# Side-chain changes in a minibinder against ribosomal protein uL6

The target is uL6, a protein of the large ribosomal subunit of Ralstonia pickettii. The site is a mostly helical surface with a largely nonpolar middle and charged residues at either end.

Target sequence: MSRVGKAPIALPKGAEVNFAGGLLTVKGPLGTLTQPIHSLVKVNTDNGTITFAPADESREANALQGTMRALTANMVKGVTTGFERKLNLVGVGYRASVQGTALKLQLGFSHDVIHEMPEGVKAETPTQTEIIIKGSDKQKVGQVAAEVRGYRPPEPYKGKGVRYADERVILKETKKK

Starting binder, 63 residues: SSDRIEQIIRRAIRRAARLVRLFFQYAPYFDPEELKELLQEYFENIVEEFEGAREEVEEEEAQ

The binder has two helices joined by a loop. Its L22, Y26, F30 and Y42 cover the middle of the site, from target A63 to L71. At one end, binder R15, R18, L19 and E49 meet target R59 and E60; at the other, binder D31 and E34 pair with target K138. All structures and effects on binding here are computed estimates, not measurements.

## Trial 1: R15D, L22Y and Y42L

The thing to know about R15D, L22Y and Y42L is that together they are predicted to weaken the interaction greatly. D15 gains a salt bridge to target R59, but Y22 gives up target E60 for H38, and L42 loses the hydrogen bond to target T67 and most of its contact with A63. Those central losses probably outweigh the new charge pair. The starting design stays.

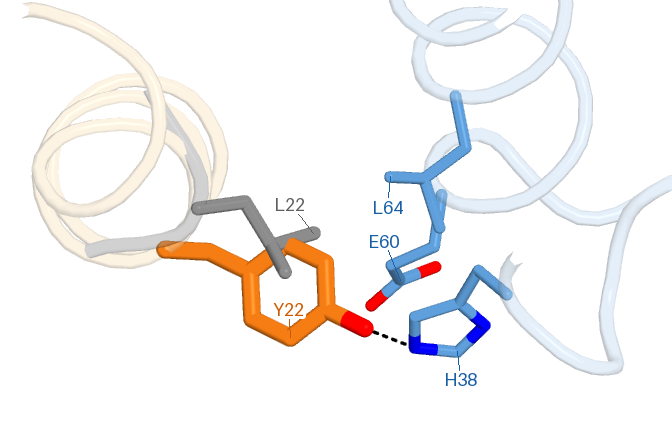
Binder L22Y near target H38, E60 and L64, with the old side chain gray, the new one orange and target residues blue. The close-ups each come from a single predicted structure, whose polar contacts are dashed; the discussion ignores those that don't recur across predictions.

## Trial 2: Y29F, D31Y and E49F

When Y29F, D31Y and E49F are introduced, predicted binding holds steady. F29 keeps target L71 and Q139 without a hydroxyl. Y31 and F49 lose salt bridges to target K138 and R59 but still lie against those residues, which may compensate. None is kept.

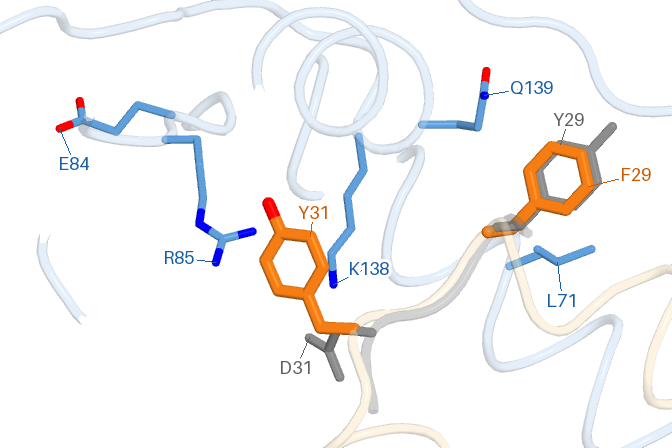
Binder Y29F and D31Y with target L71, R85, K138 and Q139.

## Trial 3: R15G, Y29L and F43M

The expected effect of R15G, Y29L and F43M is stronger binding. G15 removes a positive charge beside target R59, L29 keeps target L71 while releasing Q139, and position 43 has no lasting target contact either way. Binder N45 also gains a hydrogen bond to target N62. Relief of repulsion is a plausible cause, though no change is isolated. This becomes the best design so far.

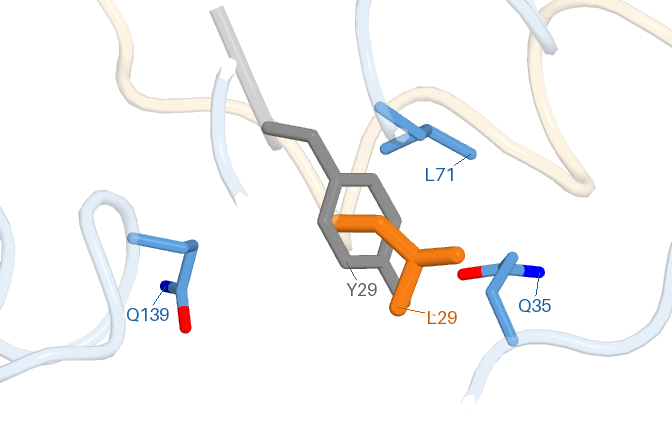
Binder Y29L with target Q35, L71 and Q139.

## Trial 4: I13F, E37D and E48D

In the prediction, I13F, E37D and E48D seem inconsequential for binding. Position 13 stays off the interface. D37 trades contact with target V4 for a backbone hydrogen bond to M1, and D48 meets target R59 through a backbone hydrogen bond instead of a salt bridge. These look like even exchanges, and the set is dropped.

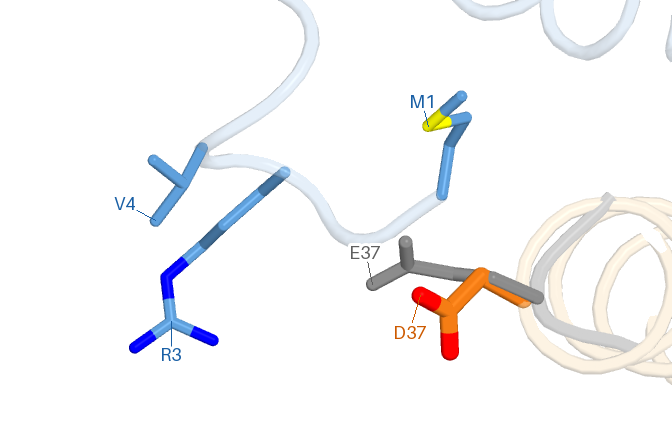
Binder E37D with target M1, R3 and V4.

## Trial 5: E41L, E48D and E58L

Together, E41L, E48D and E58L slightly strengthen the modelled interaction. Where E41 hydrogen-bonds to target S2, L41 rests on target A63 and G66, small residues that leave room for a nonpolar side chain. D48 keeps the salt bridge to target R59, and position 58 remains out of contact. The new packing may contribute, and all three changes carry forward.

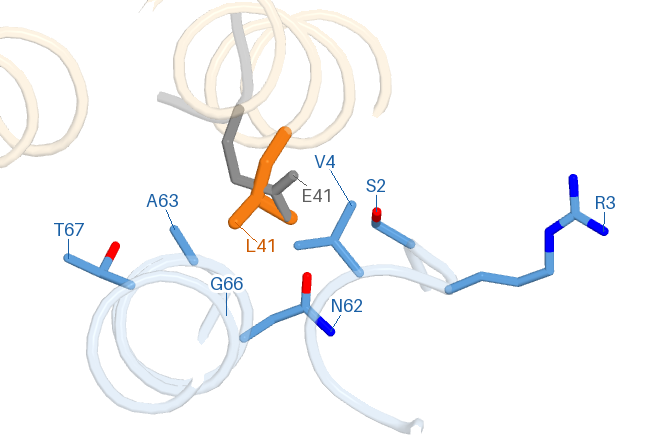
Binder E41L with target S2, V4, A63 and G66.

## Trial 6: D31E and E44M

When D31E and E44M enter the best design so far, computed binding hardly moves. E31 reaches target G142 and still touches K138, without the salt bridge. M44 adds contact with target R3, while binder E49 loses its salt bridge to target R59. Gains and losses may cancel, and neither change is kept.

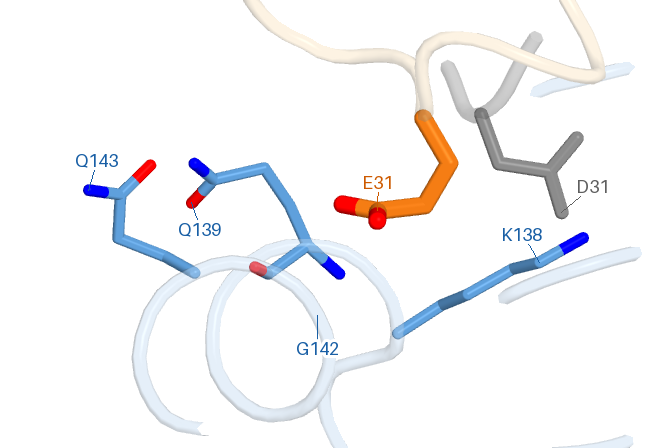
Binder D31E with target K138, Q139, G142 and Q143.

## Trial 7: P28N, E34D and L41Q

With P28N, E34D and L41Q, binding is expected to be neither stronger nor weaker. Position 28 still only grazes target Q139, and D34 preserves the bonds to target N74 and K138. Q41 replaces the leucine's packing with contact to target V4 and hydrogen bonds to the backbone of target N62 and A63. Position 41 thus appears to accept a neutral polar residue too. The set is dropped.

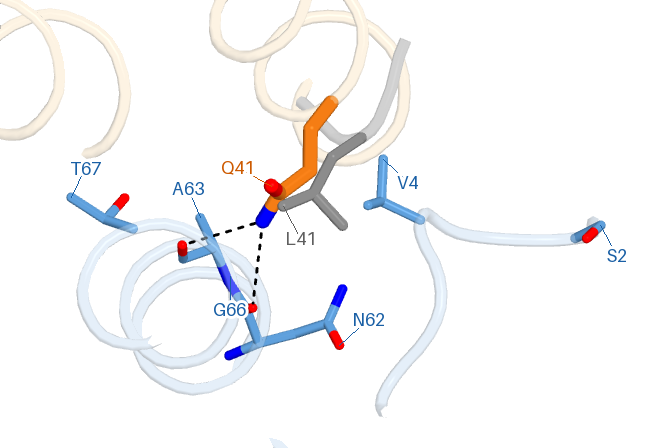
Binder L41Q with target V4, N62, A63 and G66.

## Trial 8: L35R and E44D

It seems from the prediction that L35R and E44D are favorable to binding. Unlike the leucine, R35 brushes target Q139 and Q143, while position 44 has no lasting contact before or after. Binder Y26 loses target L71, and binder D31 loses its salt bridge to target K138. The contacts do not explain the gain. Both changes join the best design so far.

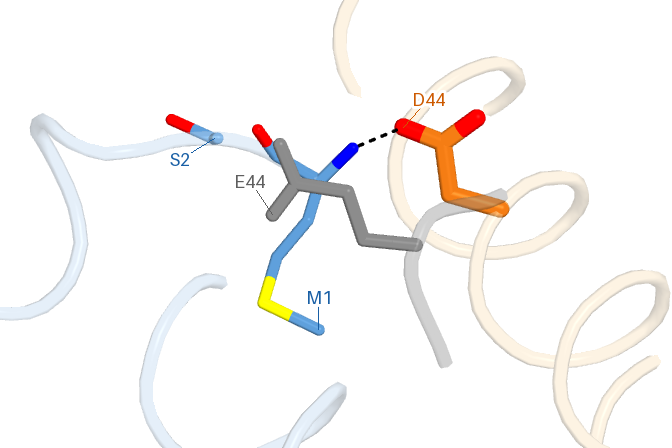
Binder E44D with target M1 and S2.

## Trial 9: L22Q, Q25E and R35V

The thing to know about L22Q, Q25E and R35V is that they weaken the predicted interaction. Q22 still touches target E60 and L64 and adds a hydrogen bond to the E60 backbone, but an amide is presumably a poorer neighbor for L64 than leucine is. V35 loses the arginine's faint contacts, and E25 makes no lasting ones; both also make the binder more negative and could share the cost. None is kept.

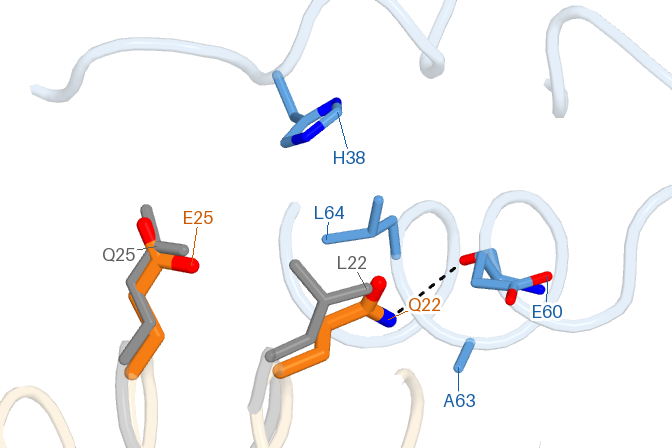
Binder L22Q and Q25E with target H38, E60, A63 and L64.

## Trial 10: Y26L and N45Y

When Y26L and N45Y are introduced, modelled binding declines sharply. Y26 spans target L64, T67 and M68, whereas L26 only skims T67 and L71. The bulkier Y45 hydrogen-bonds to target E60 instead of N62. The binder shifts, and its R18 and L19 lose target E60 and R59, respectively. Lost central packing, added bulk or both could drive that movement. Both changes are discarded.

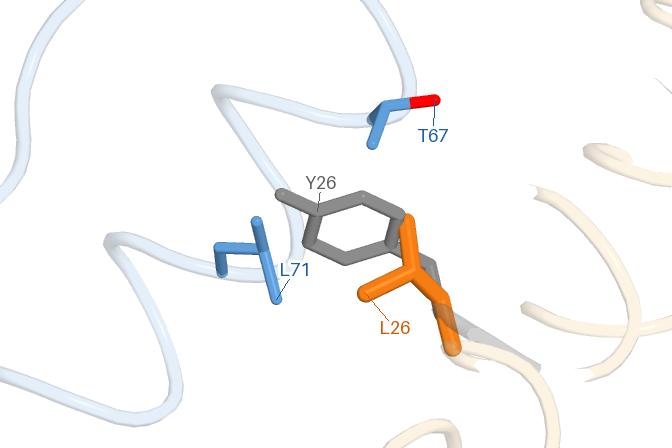
Binder Y26L with target T67 and L71, the old binder superimposed on the new pose.

## Trial 11: L22N, E33Q and E34W

The expected effect of L22N, E33Q and E34W is weaker binding. N22 hydrogen-bonds to target E60 but again puts an amide against L64. Q33 exchanges a salt bridge to target R85 for a hydrogen bond to Y164. W34 leans on target K138 but loses both that salt bridge and the hydrogen bond to N74. Any of these could matter, and none is kept.

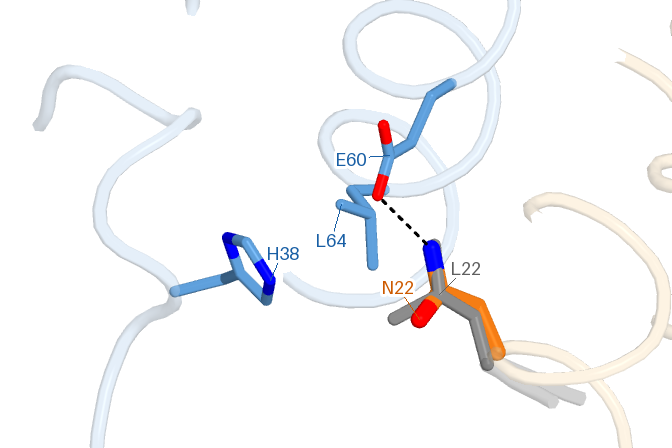
Binder L22N with target H38, E60 and L64.

## Trial 12: P28L and L38T

As computed, P28L and L38T seem unfavorable to binding. L28 grazes target Q139 just as proline does, while the smaller, more polar T38 loses the leucine's contact with target T67. That gap is a plausible cause, although replacing proline near the loop could also alter the backbone. The pair is dropped.

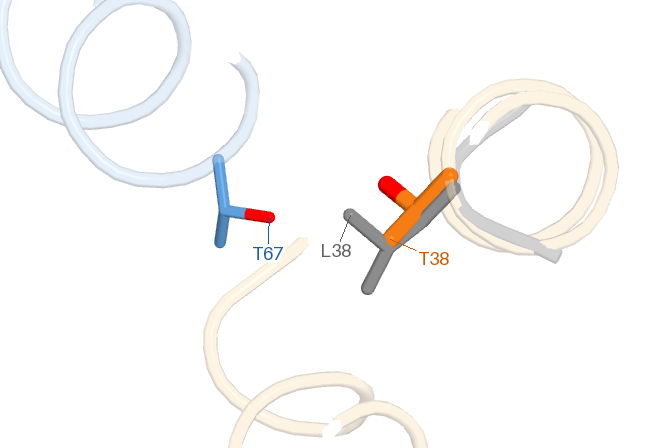
Binder L38T with target T67.

## Trial 13: R18H, D31E and E49Q

R18H, D31E and E49Q leave the predicted interaction essentially alone. H18 holds target E60 by a hydrogen bond instead of a salt bridge, E31 stays against target K138, and Q49 turns a marginal contact with target R59 into a hydrogen bond. These positions appear tolerant, and the best design so far stands.

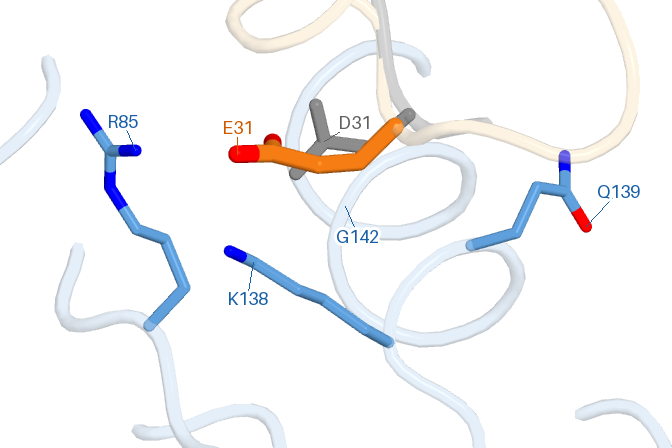
Binder D31E with target R85, K138, Q139 and G142.

## Trial 14: R18N, D48E and G52S

When R18N, D48E and G52S are introduced, computed binding holds steady. N18 also replaces the salt bridge to target E60 with a hydrogen bond, suggesting that a polar partner suffices. Either acid at 48 pairs with target R59, and position 52 stays off the interface. None is kept.

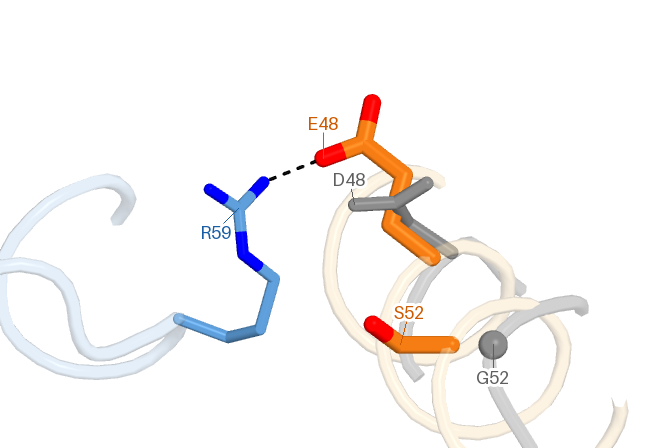
Binder D48E and G52S with target R59.

## Trial 15: S2E, E37D and E55R

The binder changes S2E, E37D and E55R are expected to make little difference to binding. Positions 2 and 37 have no lasting target contact in either form. R55 brings positive charge near target R59, which loses its salt bridge to binder D48; a new one between binder D44 and target R3 may compensate. The set is dropped.

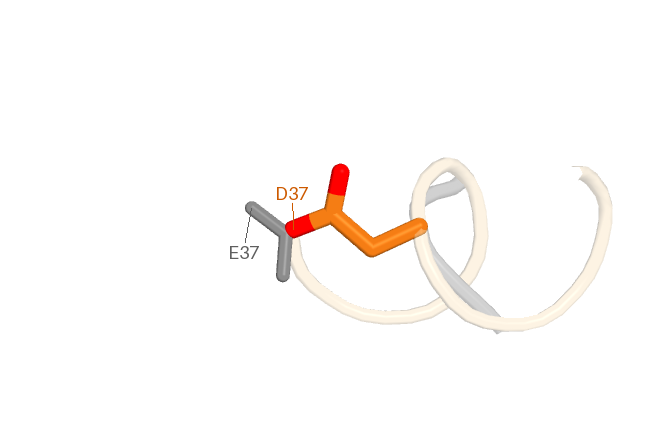
Binder E37D, with no target residue near enough to draw.

## The final design and what the target wants

The best design overall comes from trial 8. It carries R15G, Y29L, L35R, E41L, F43M, E44D, E48D and E58L, has a confidently modelled interface, and is predicted to bind far better than the start.

Final sequence: SSDRIEQIIRRAIRGAARLVRLFFQYAPLFDPEERKELLQLYMDNIVDEFEGAREEVLEEEAQ

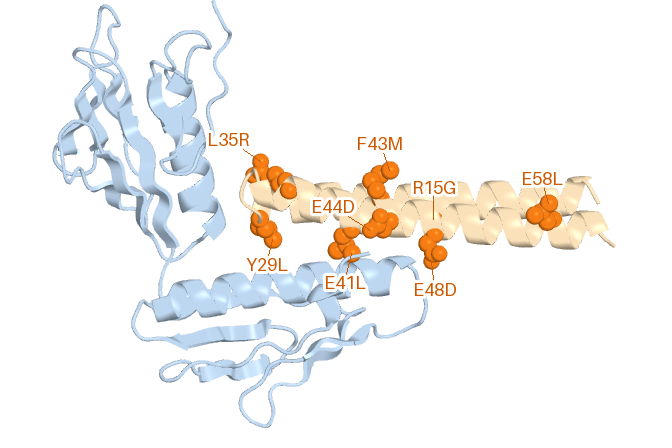
The final complex, with the target pale blue, the binder pale orange and side chains that differ from the start as orange spheres.

Because every trial combines changes, preferences at single positions are inferences. The predictions favor a nonpolar core over target A63 to L71: binder leucines at 22, 29 and 38, aromatic rings at 26 and 30, Y42 hydrogen-bonding to target T67, and an uncharged side chain at 41. Around it, they favor acids at binder 33, 34 and 48, facing target R85, K138 and R59, and a small amide at 45 for target N62. Binder 18 accepts several polar partners for target E60, and binder 31 and 49 are permissive.

The predictions argue against an amide or tyrosine at binder 22, smaller side chains at 26, 38 or 42, bulk at 45, and removing both acids at 33 and 34. They also lean toward leaving out the arginine at binder 15, beside target R59, and keeping the one at 35, although its faint contacts do not show why.